Client: The target is a DNA replication complex GINS family protein from Candidatus Bathyarchaeota archaeon.

Its sequence is: MRMLFKRVFEMSDLELLNENIKFNLNQNLPQIEICGEKIGPFSQGATIELPRWVCDKLEEQGYGSKIEDIPSIVWISKLAWSESRSQAIMPLEPLFYAKLRRMIKTLKQRASQSSDPATHKDYEVVYMYSLDLITSRLQKIVKASLMAPGKLEAIPNTTDEEKFLFIILSKLVNSWSRAILEVE

The starting minibinder is: STLTIRIRLDDDTIKITVEDDGDTHRITITYNGKEYTFEIFEKDDERVRLFARLALAKVLGLID

Structure prediction before any mutation:
Amino acid sequence: MRMLFKRVFEMSDLELLNENIKFNLNQNLPQIEICGEKIGPFSQGATIELPRWVCDKLEEQGYGSKIEDIPSIVWISKLAWSESRSQAIMPLEPLFYAKLRRMIKTLKQRASQSSDPATHKDYEVVYMYSLDLITSRLQKIVKASLMAPGKLEAIPNTTDEEKFLFIILSKLVNSWSRAILEVE
Amino acid sequence: STLTIRIRLDDDTIKITVEDDGDTHRITITYNGKEYTFEIFEKDDERVRLFARLALAKVLGLID
Repeated sequence: MRMLFKRVFEMSDLELLNENIKFNLNQNLPQIEICGEKIGPFSQGATIELPRWVCDKLEEQGYGSKIEDIPSIVWISKLAWSESRSQAIMPLEPLFYAKLRRMIKTLKQRASQSSDPATHKDYEVVYMYSLDLITSRLQKIVKASLMAPGKLEAIPNTTDEEKFLFIILSKLVNSWSRAILEVE
Repeated sequence: STLTIRIRLDDDTIKITVEDDGDTHRITITYNGKEYTFEIFEKDDERVRLFARLALAKVLGLID
């Protein structure tokens, strides 16, 4: 069960990697070919839009830097707090859980590569706030699956992963009720 | 338009292709050497993304 859910959620991770983001070059980039498409050449100082996975590689190779908001511990803590205080499901960014998984992965890698207790604490704190957020949202999604099974209108501001969960829960609830009442 | 997603599952590769022809979407999933095709009449990208996830779950045996 755990392994199979992970496979369905990997769709969002791949969608995030294929999302175009802005990249600022600190040196000239010669023409390159990506998936049969020719890109470039571009001059030092240009800002270009490329898939995140390409930008990740270019940054690793020293060609420049990604231009995007960097998630922080404050970011996840504010979301967890806001969610816990609301009866409504709060809005999240597109591809939120994929972004969160990337953040957690980065923090885990830093903690494994450093003896500094602060890096390990950062990972633990983000993980704890993430659980608080997920649990708060799960309570609202489960309630909606009982009260309005299958009706996506009942779960506004949910992610693709959460809509998937809601449909599965709704099917289970309906199947259980029908099985209890089935007389044939 | 066409979107192709490849997912690694241990030693297996899952390939998912979503093709859009305006009013319908065709989702093709290859798993364990078998090909599964799903067609939906849907314009809303949010609902197409949900259906693709449900189709994958069905191919993986998580749901009926």

Consultant: All structures and binding outcomes here are computed predictions, with nothing measured in an assay.

Client: What does A52L do, in the binder's helix?

Consultant: Ala52 has no dependable contacts, because the starting design cannot be placed on the target with confidence. The mutation is predicted to be harmless but no help. Placement stays uncertain with leucine, and the starting design remains the reference.

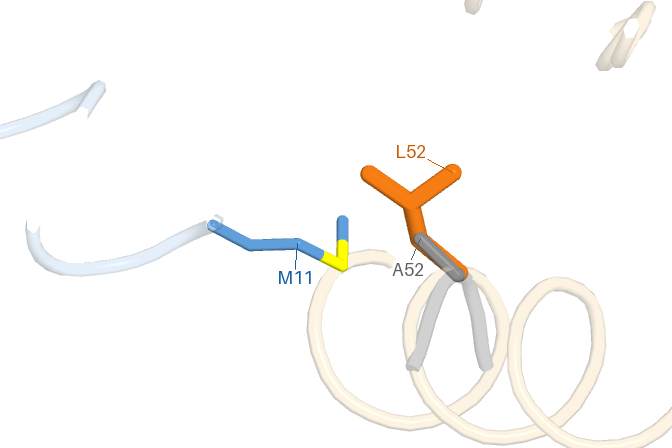
A52L is shown near target Met11, with the old side chain gray, the new one orange and the target's residues blue. These views use one predicted model apiece and draw its polar contacts as dashes; the text goes by what most predictions agree on, which may be fewer bonds.

Client: What about D10N/E46A/L50M/I63P?

Consultant: Asp10 and Ile63 sit in loops and Glu46 and Leu50 in the helix, none with a known partner. Predicted binding is weaker. With this variant also lacking a reliable position, contacts cannot explain the drop.

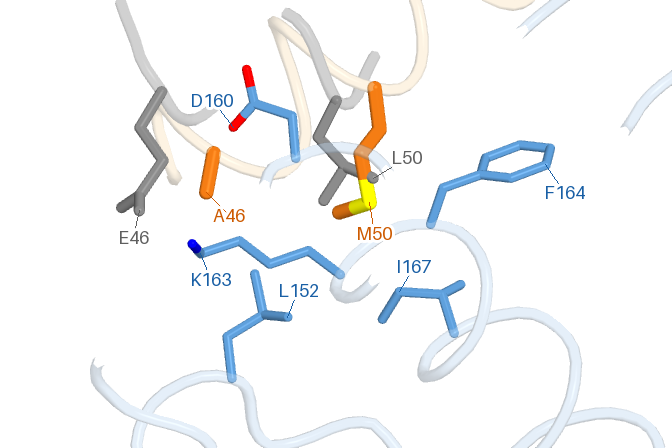
L50M and E46A are shown with target Leu152, Asp160, Lys163, Phe164 and Ile167.

Client: And I5Y, in the first strand?

Consultant: Ile5 likewise has no established contacts. Tyrosine is predicted to be helpful, and this variant becomes the reference. The binder now takes a defined position, with Tyr5 lying against target Met11, Leu14 and Glu15 and hydrogen bonding to Glu15. Tyrosine probably suits this mixed patch because its ring covers nonpolar side chains while its hydroxyl can engage the acid, which isoleucine cannot do.

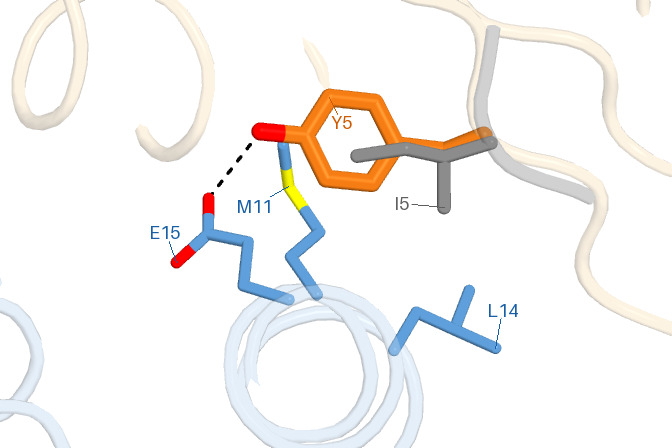
I5Y is shown with target Met11, Leu14 and Glu15.

Client: How does I7L/R47N/R53L/L54E fare?

Consultant: Binder Ile7 touches target Glu10 and Leu14. From the binder's helix, Arg47 meets target Leu152, and Leu54 meets Phe164 and Ile167. Binder Arg53 lies along target Val8, Met11, Asp160 and Phe164, hydrogen bonds to Ser12, and forms salt bridges with Glu15 and Asp160.

The set is expected to reduce affinity sharply, and the binder loses its defined position. Removing Arg53's polar bonds and putting a charge on Leu54's hydrophobic patch are both plausible causes, but neither is tested alone.

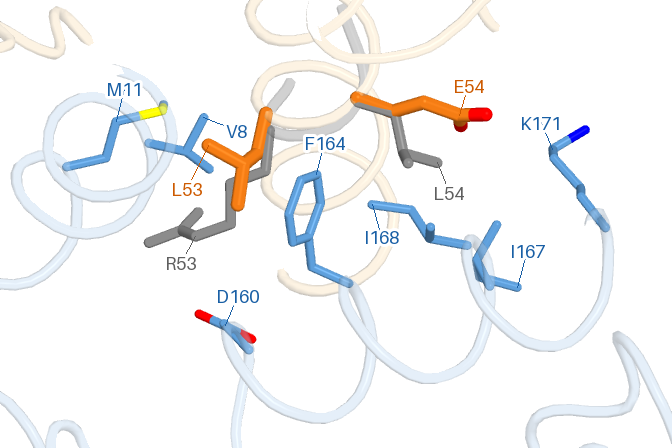
R53L and L54E, overlaid on the earlier pose, are shown with target Val8, Met11, Asp160, Phe164, Ile167, Ile168 and Lys171.

Client: What happens with I7L/I27V/R53A/L62F?

Consultant: Binder Ile7 and Arg53 start with those same contacts. Ile27, in the third strand, has no consistent partner, and loop residue Leu62 touches target Leu4. Predicted binding is much weaker, again without a trustworthy placement. Arg53 is a natural suspect, since alanine has neither its reach nor its charge, though the other mutations may contribute.

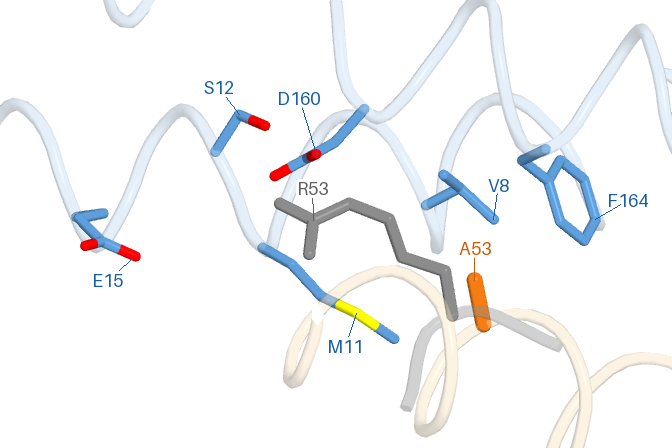
R53A is shown with target Val8, Met11, Ser12, Glu15, Asp160 and Phe164.

Client: And I7L/L62F by themselves?

Consultant: Ile7 starts against target Glu10 and Leu14, and Leu62 against target Leu4. This pair is expected to enhance affinity and gives the new reference. Binder Leu7 now meets target Met11, while Phe62 spans target Met1 and Leu4, perhaps because a ring covers more of that nonpolar surface. Binder Ala57 also reaches target Leu4 and Ile63 reaches Lys171, though Arg53 gives up its salt bridge to Asp160.

The pair shares the credit. Its result also points to R53A, I27V or both as the trouble in the previous variant.

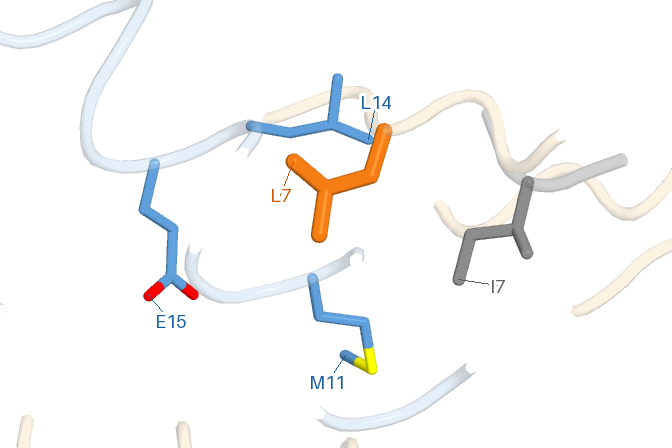
I7L, with the old binder overlaid on the new pose, is shown with target Met11, Leu14 and Glu15.

Client: What does R49F do?

Consultant: Arg49, in the binder's helix, rests against target Asp160 and forms a salt bridge with it. Phenylalanine is predicted to be very harmful, leaving the binder's position uncertain. This single mutation gives clear evidence that the site matters, most likely because an uncharged ring cannot pair with the aspartate.

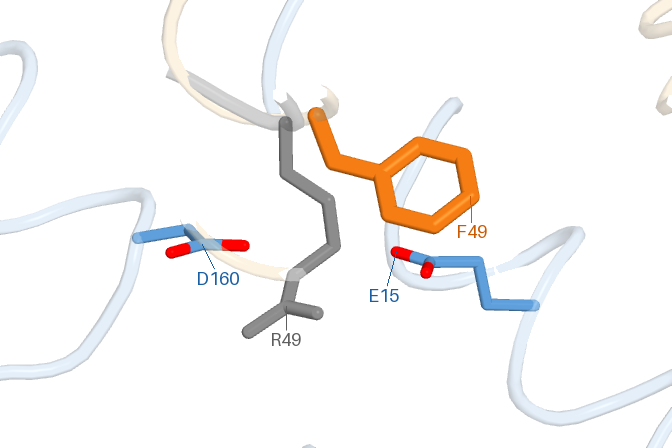
R49F is shown with target Glu15 and Asp160.

Client: How about T17K/F41H/A52T?

Consultant: Thr17 and Phe41, in the second and fourth strands, have no lasting target contact, and Ala52 only grazes target Met11. Predicted binding is stronger, so all three enter the reference. Thr52 sits more fully against Met11, while Lys17 and His41 stay off the interface. Threonine's modest extra bulk may fill a gap, but its effect is not isolated. Leucine here made no difference, although that was before the binder had a defined position.

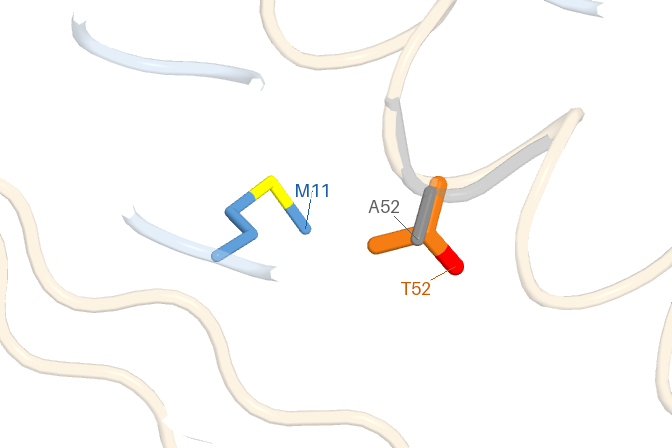
A52T is shown with target Met11.

Client: What comes of Y5M/E46Y/L54F/I63Y?

Consultant: Tyr5 holds its patch of target Met11, Leu14 and Glu15. Binder Glu46 touches target Lys163, Leu54 touches Phe164 and Ile167, and Ile63 touches Lys171. The combination is expected to reduce affinity greatly.

Binder Met5 keeps target Met11 and Glu15 but loses Leu14 and the hydrogen bond. Tyr46 stays by Lys163, Phe54 adds target Ile168, and Tyr63 has no stable partner. Losing Tyr5's ring and hydroxyl may be part of the cost, and the extra reach of Phe54 does not rescue the variant.

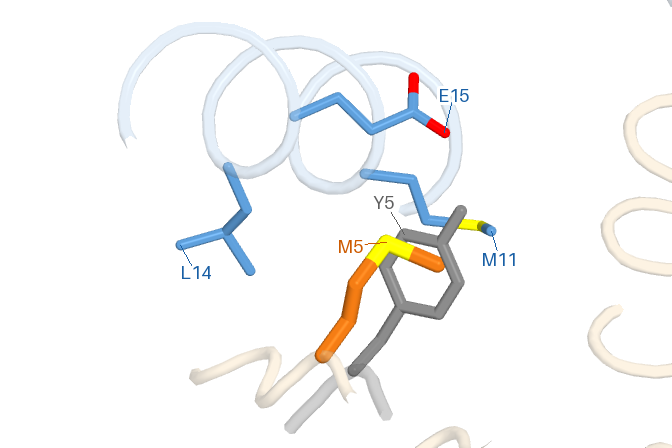
Y5M is shown with target Met11, Leu14 and Glu15.

Client: And Y5I/I16W/R49V/L54F?

Consultant: Tyr5 and Leu54 start as just described. Ile16, in the second strand, touches target Met11, and Arg49 pairs with target Asp160. Here predicted binding is far weaker, and no reliable placement remains. The variant removes both Tyr5 and Arg49, each supported by a single mutation earlier, which may be explanation enough. It therefore says little about Trp16 or Phe54.

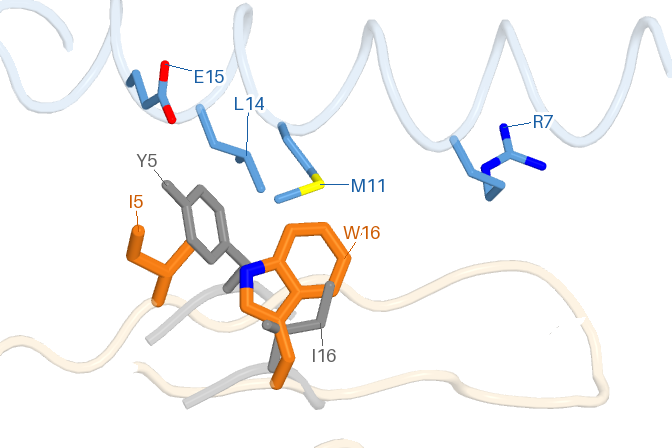
Y5I and I16W, overlaid on the earlier pose, are shown with target Arg7, Met11, Leu14 and Glu15.

Client: What about R6I?

Consultant: Arg6, in the binder's first strand, just brushes target Leu14. The mutation is predicted to be helpful and joins the reference. Ile6 itself only skims target Glu10 and Leu14, so its own contacts do not explain the gain. Nearby, the backbone hydrogen bond of binder Arg8 moves from target Arg7 to Glu10, while binder Leu9 touches target Arg7 and Asp12 forms a salt bridge with it. Isoleucine favors strand conformations, so it may act by adjusting how this strand sits.

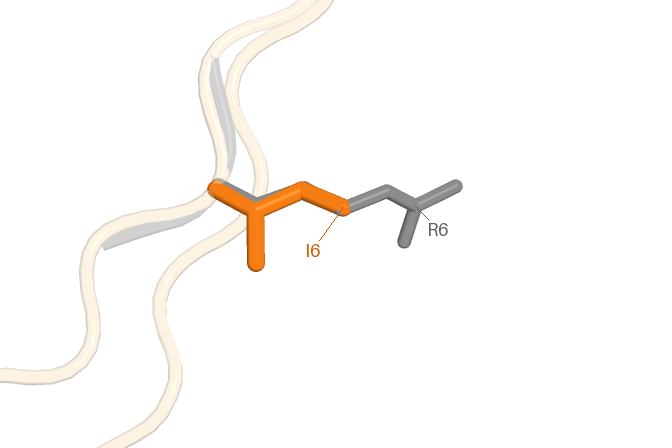
R6I is shown with no target residue near enough to draw.

Client: How does T2D/L3M/L9D/E46S turn out?

Consultant: Binder Thr2 and Leu3 have no regular partners. Leu9 touches target Met3, Lys6 and Arg7, and Glu46 has a salt bridge with target Lys163. These mutations are expected to enhance affinity, and the variant takes over as the reference.

Binder Asp9 forms a salt bridge with target Arg7, and binder Met3 reaches target Glu15. Asp2 stays clear of the target, while Ser46 gives up the salt bridge and only lightly meets Asp160 and Lys163. An acid seems well matched to the basic surface by position 9, although the gain belongs to the whole set.

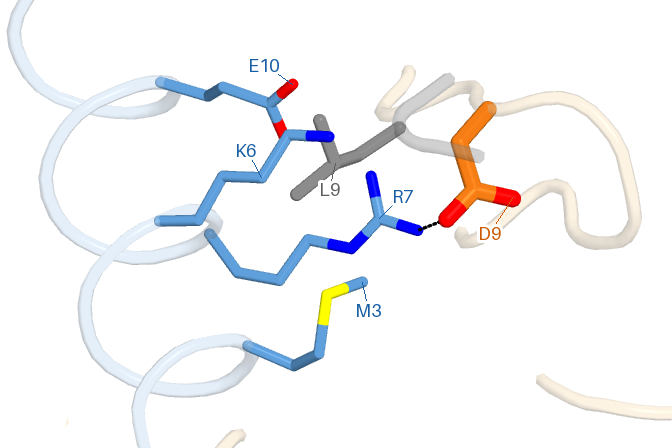
L9D is shown with target Met3, Lys6, Arg7 and Glu10.

Client: What does L7Q/I16L/L50R do?

Consultant: Binder Leu7 lies against target Arg7, Glu10 and Met11, and Ile16 also meets Met11. Binder Leu50 nestles among target Leu152, Lys163, Phe164 and Ile167. The set is predicted to be very harmful, and the binder can no longer be placed with confidence. Arginine would bring a positive charge into a largely hydrophobic site beside a lysine, and glutamine would weaken the nonpolar cover over Met11. Either could be responsible.

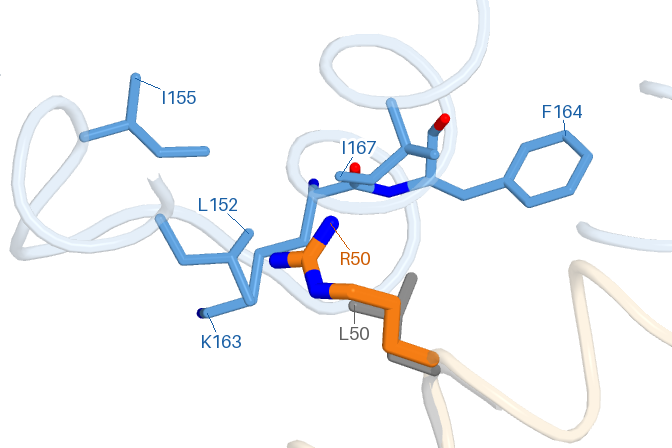
L50R, overlaid on the earlier pose, is shown with target Leu152, Ile155, Lys163, Phe164 and Ile167.

Client: And L50A/R53A?

Consultant: Leu50 occupies that same site. Arg53 runs along target Val8, Met11 and Phe164, with a hydrogen bond to Ser12 and a salt bridge to Glu15. Predicted binding is much weaker. Ala50 loses target Leu152 and Ile167, and Ala53 retains only Val8 and Phe164. Binder Ser46 gains hydrogen bonds to target Asp160 and Lys163, but these apparently cannot make up for shortening two central side chains.

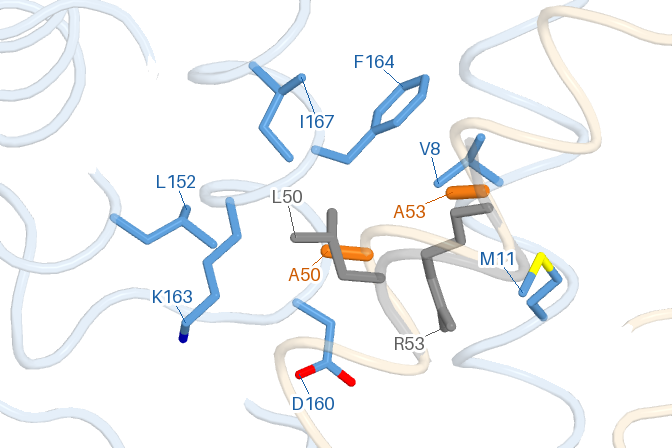
R53A and L50A are shown with target Val8, Met11, Leu152, Asp160, Lys163, Phe164 and Ile167.

Client: What about Y5A/L50I?

Consultant: Tyr5 covers target Met11 and Leu14 and hydrogen bonds to Glu15, while Leu50 contacts target Leu152, Lys163, Phe164 and Ile167. A large reduction in affinity is expected. Ala5 barely reaches Leu14, and Ile50 meets Asp160 and Lys163 but none of leucine's hydrophobic partners. Isoleucine branches closer to the backbone and may fit poorly, though the shift could also follow from losing Tyr5.

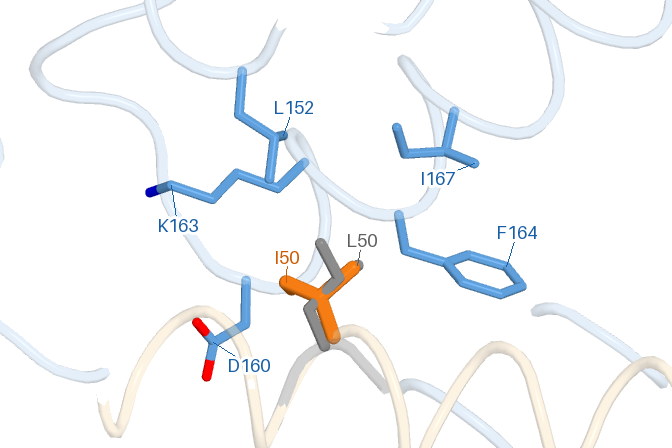
L50I is shown with target Leu152, Asp160, Lys163, Phe164 and Ile167.

Client: Which design is best overall?

Consultant: It is the reference carrying T2D/L3M/I5Y/R6I/I7L/L9D/T17K/F41H/E46S/A52T/L62F. Its predicted binding is far stronger than the starting design's, and its interface is modelled with confidence.

Its sequence is: SDMTYILRDDDDTIKIKVEDDGDTHRITITYNGKEYTFEIHEKDDSRVRLFTRLALAKVLGFID

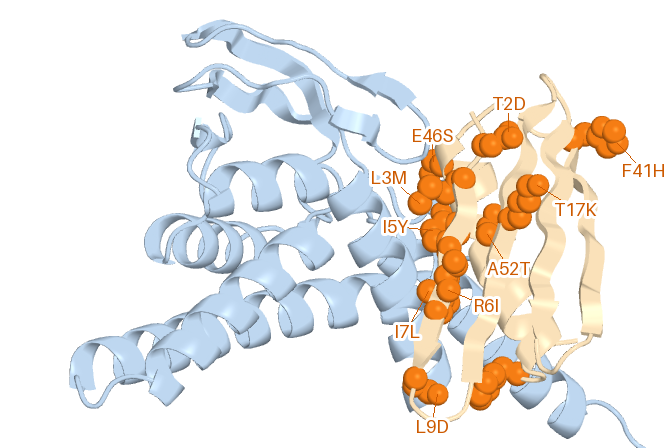
The final complex is shown with the target pale blue, the binder pale orange and the side chains that differ from the start as orange spheres.

Client: So what does this target want from a binder?

Consultant: The predictions favor a strand and a helix that together cover the target's N-terminal helix and the patch around its Phe164. The clearest preferences, each from a single mutation, are binder Tyr5 against target Met11, Leu14 and Glu15, binder Arg49 paired with target Asp160, and Ile6, whose benefit seems indirect.

Evidence from combined mutations supports binder Arg53 reaching target Ser12 and Glu15, and leucines at 50 and 54 against target Phe164 and Ile167. It also favors binder Leu7 and Thr52 around target Met11, Phe62 over target Met1 and Leu4, and Asp9 facing target Arg7.

The predictions argue against removing the ring and hydroxyl at binder position 5, replacing the arginines at 49 and 53 with nonpolar residues, shrinking or reshaping Leu50, and putting charges into the hydrophobic sites at 50 and 54.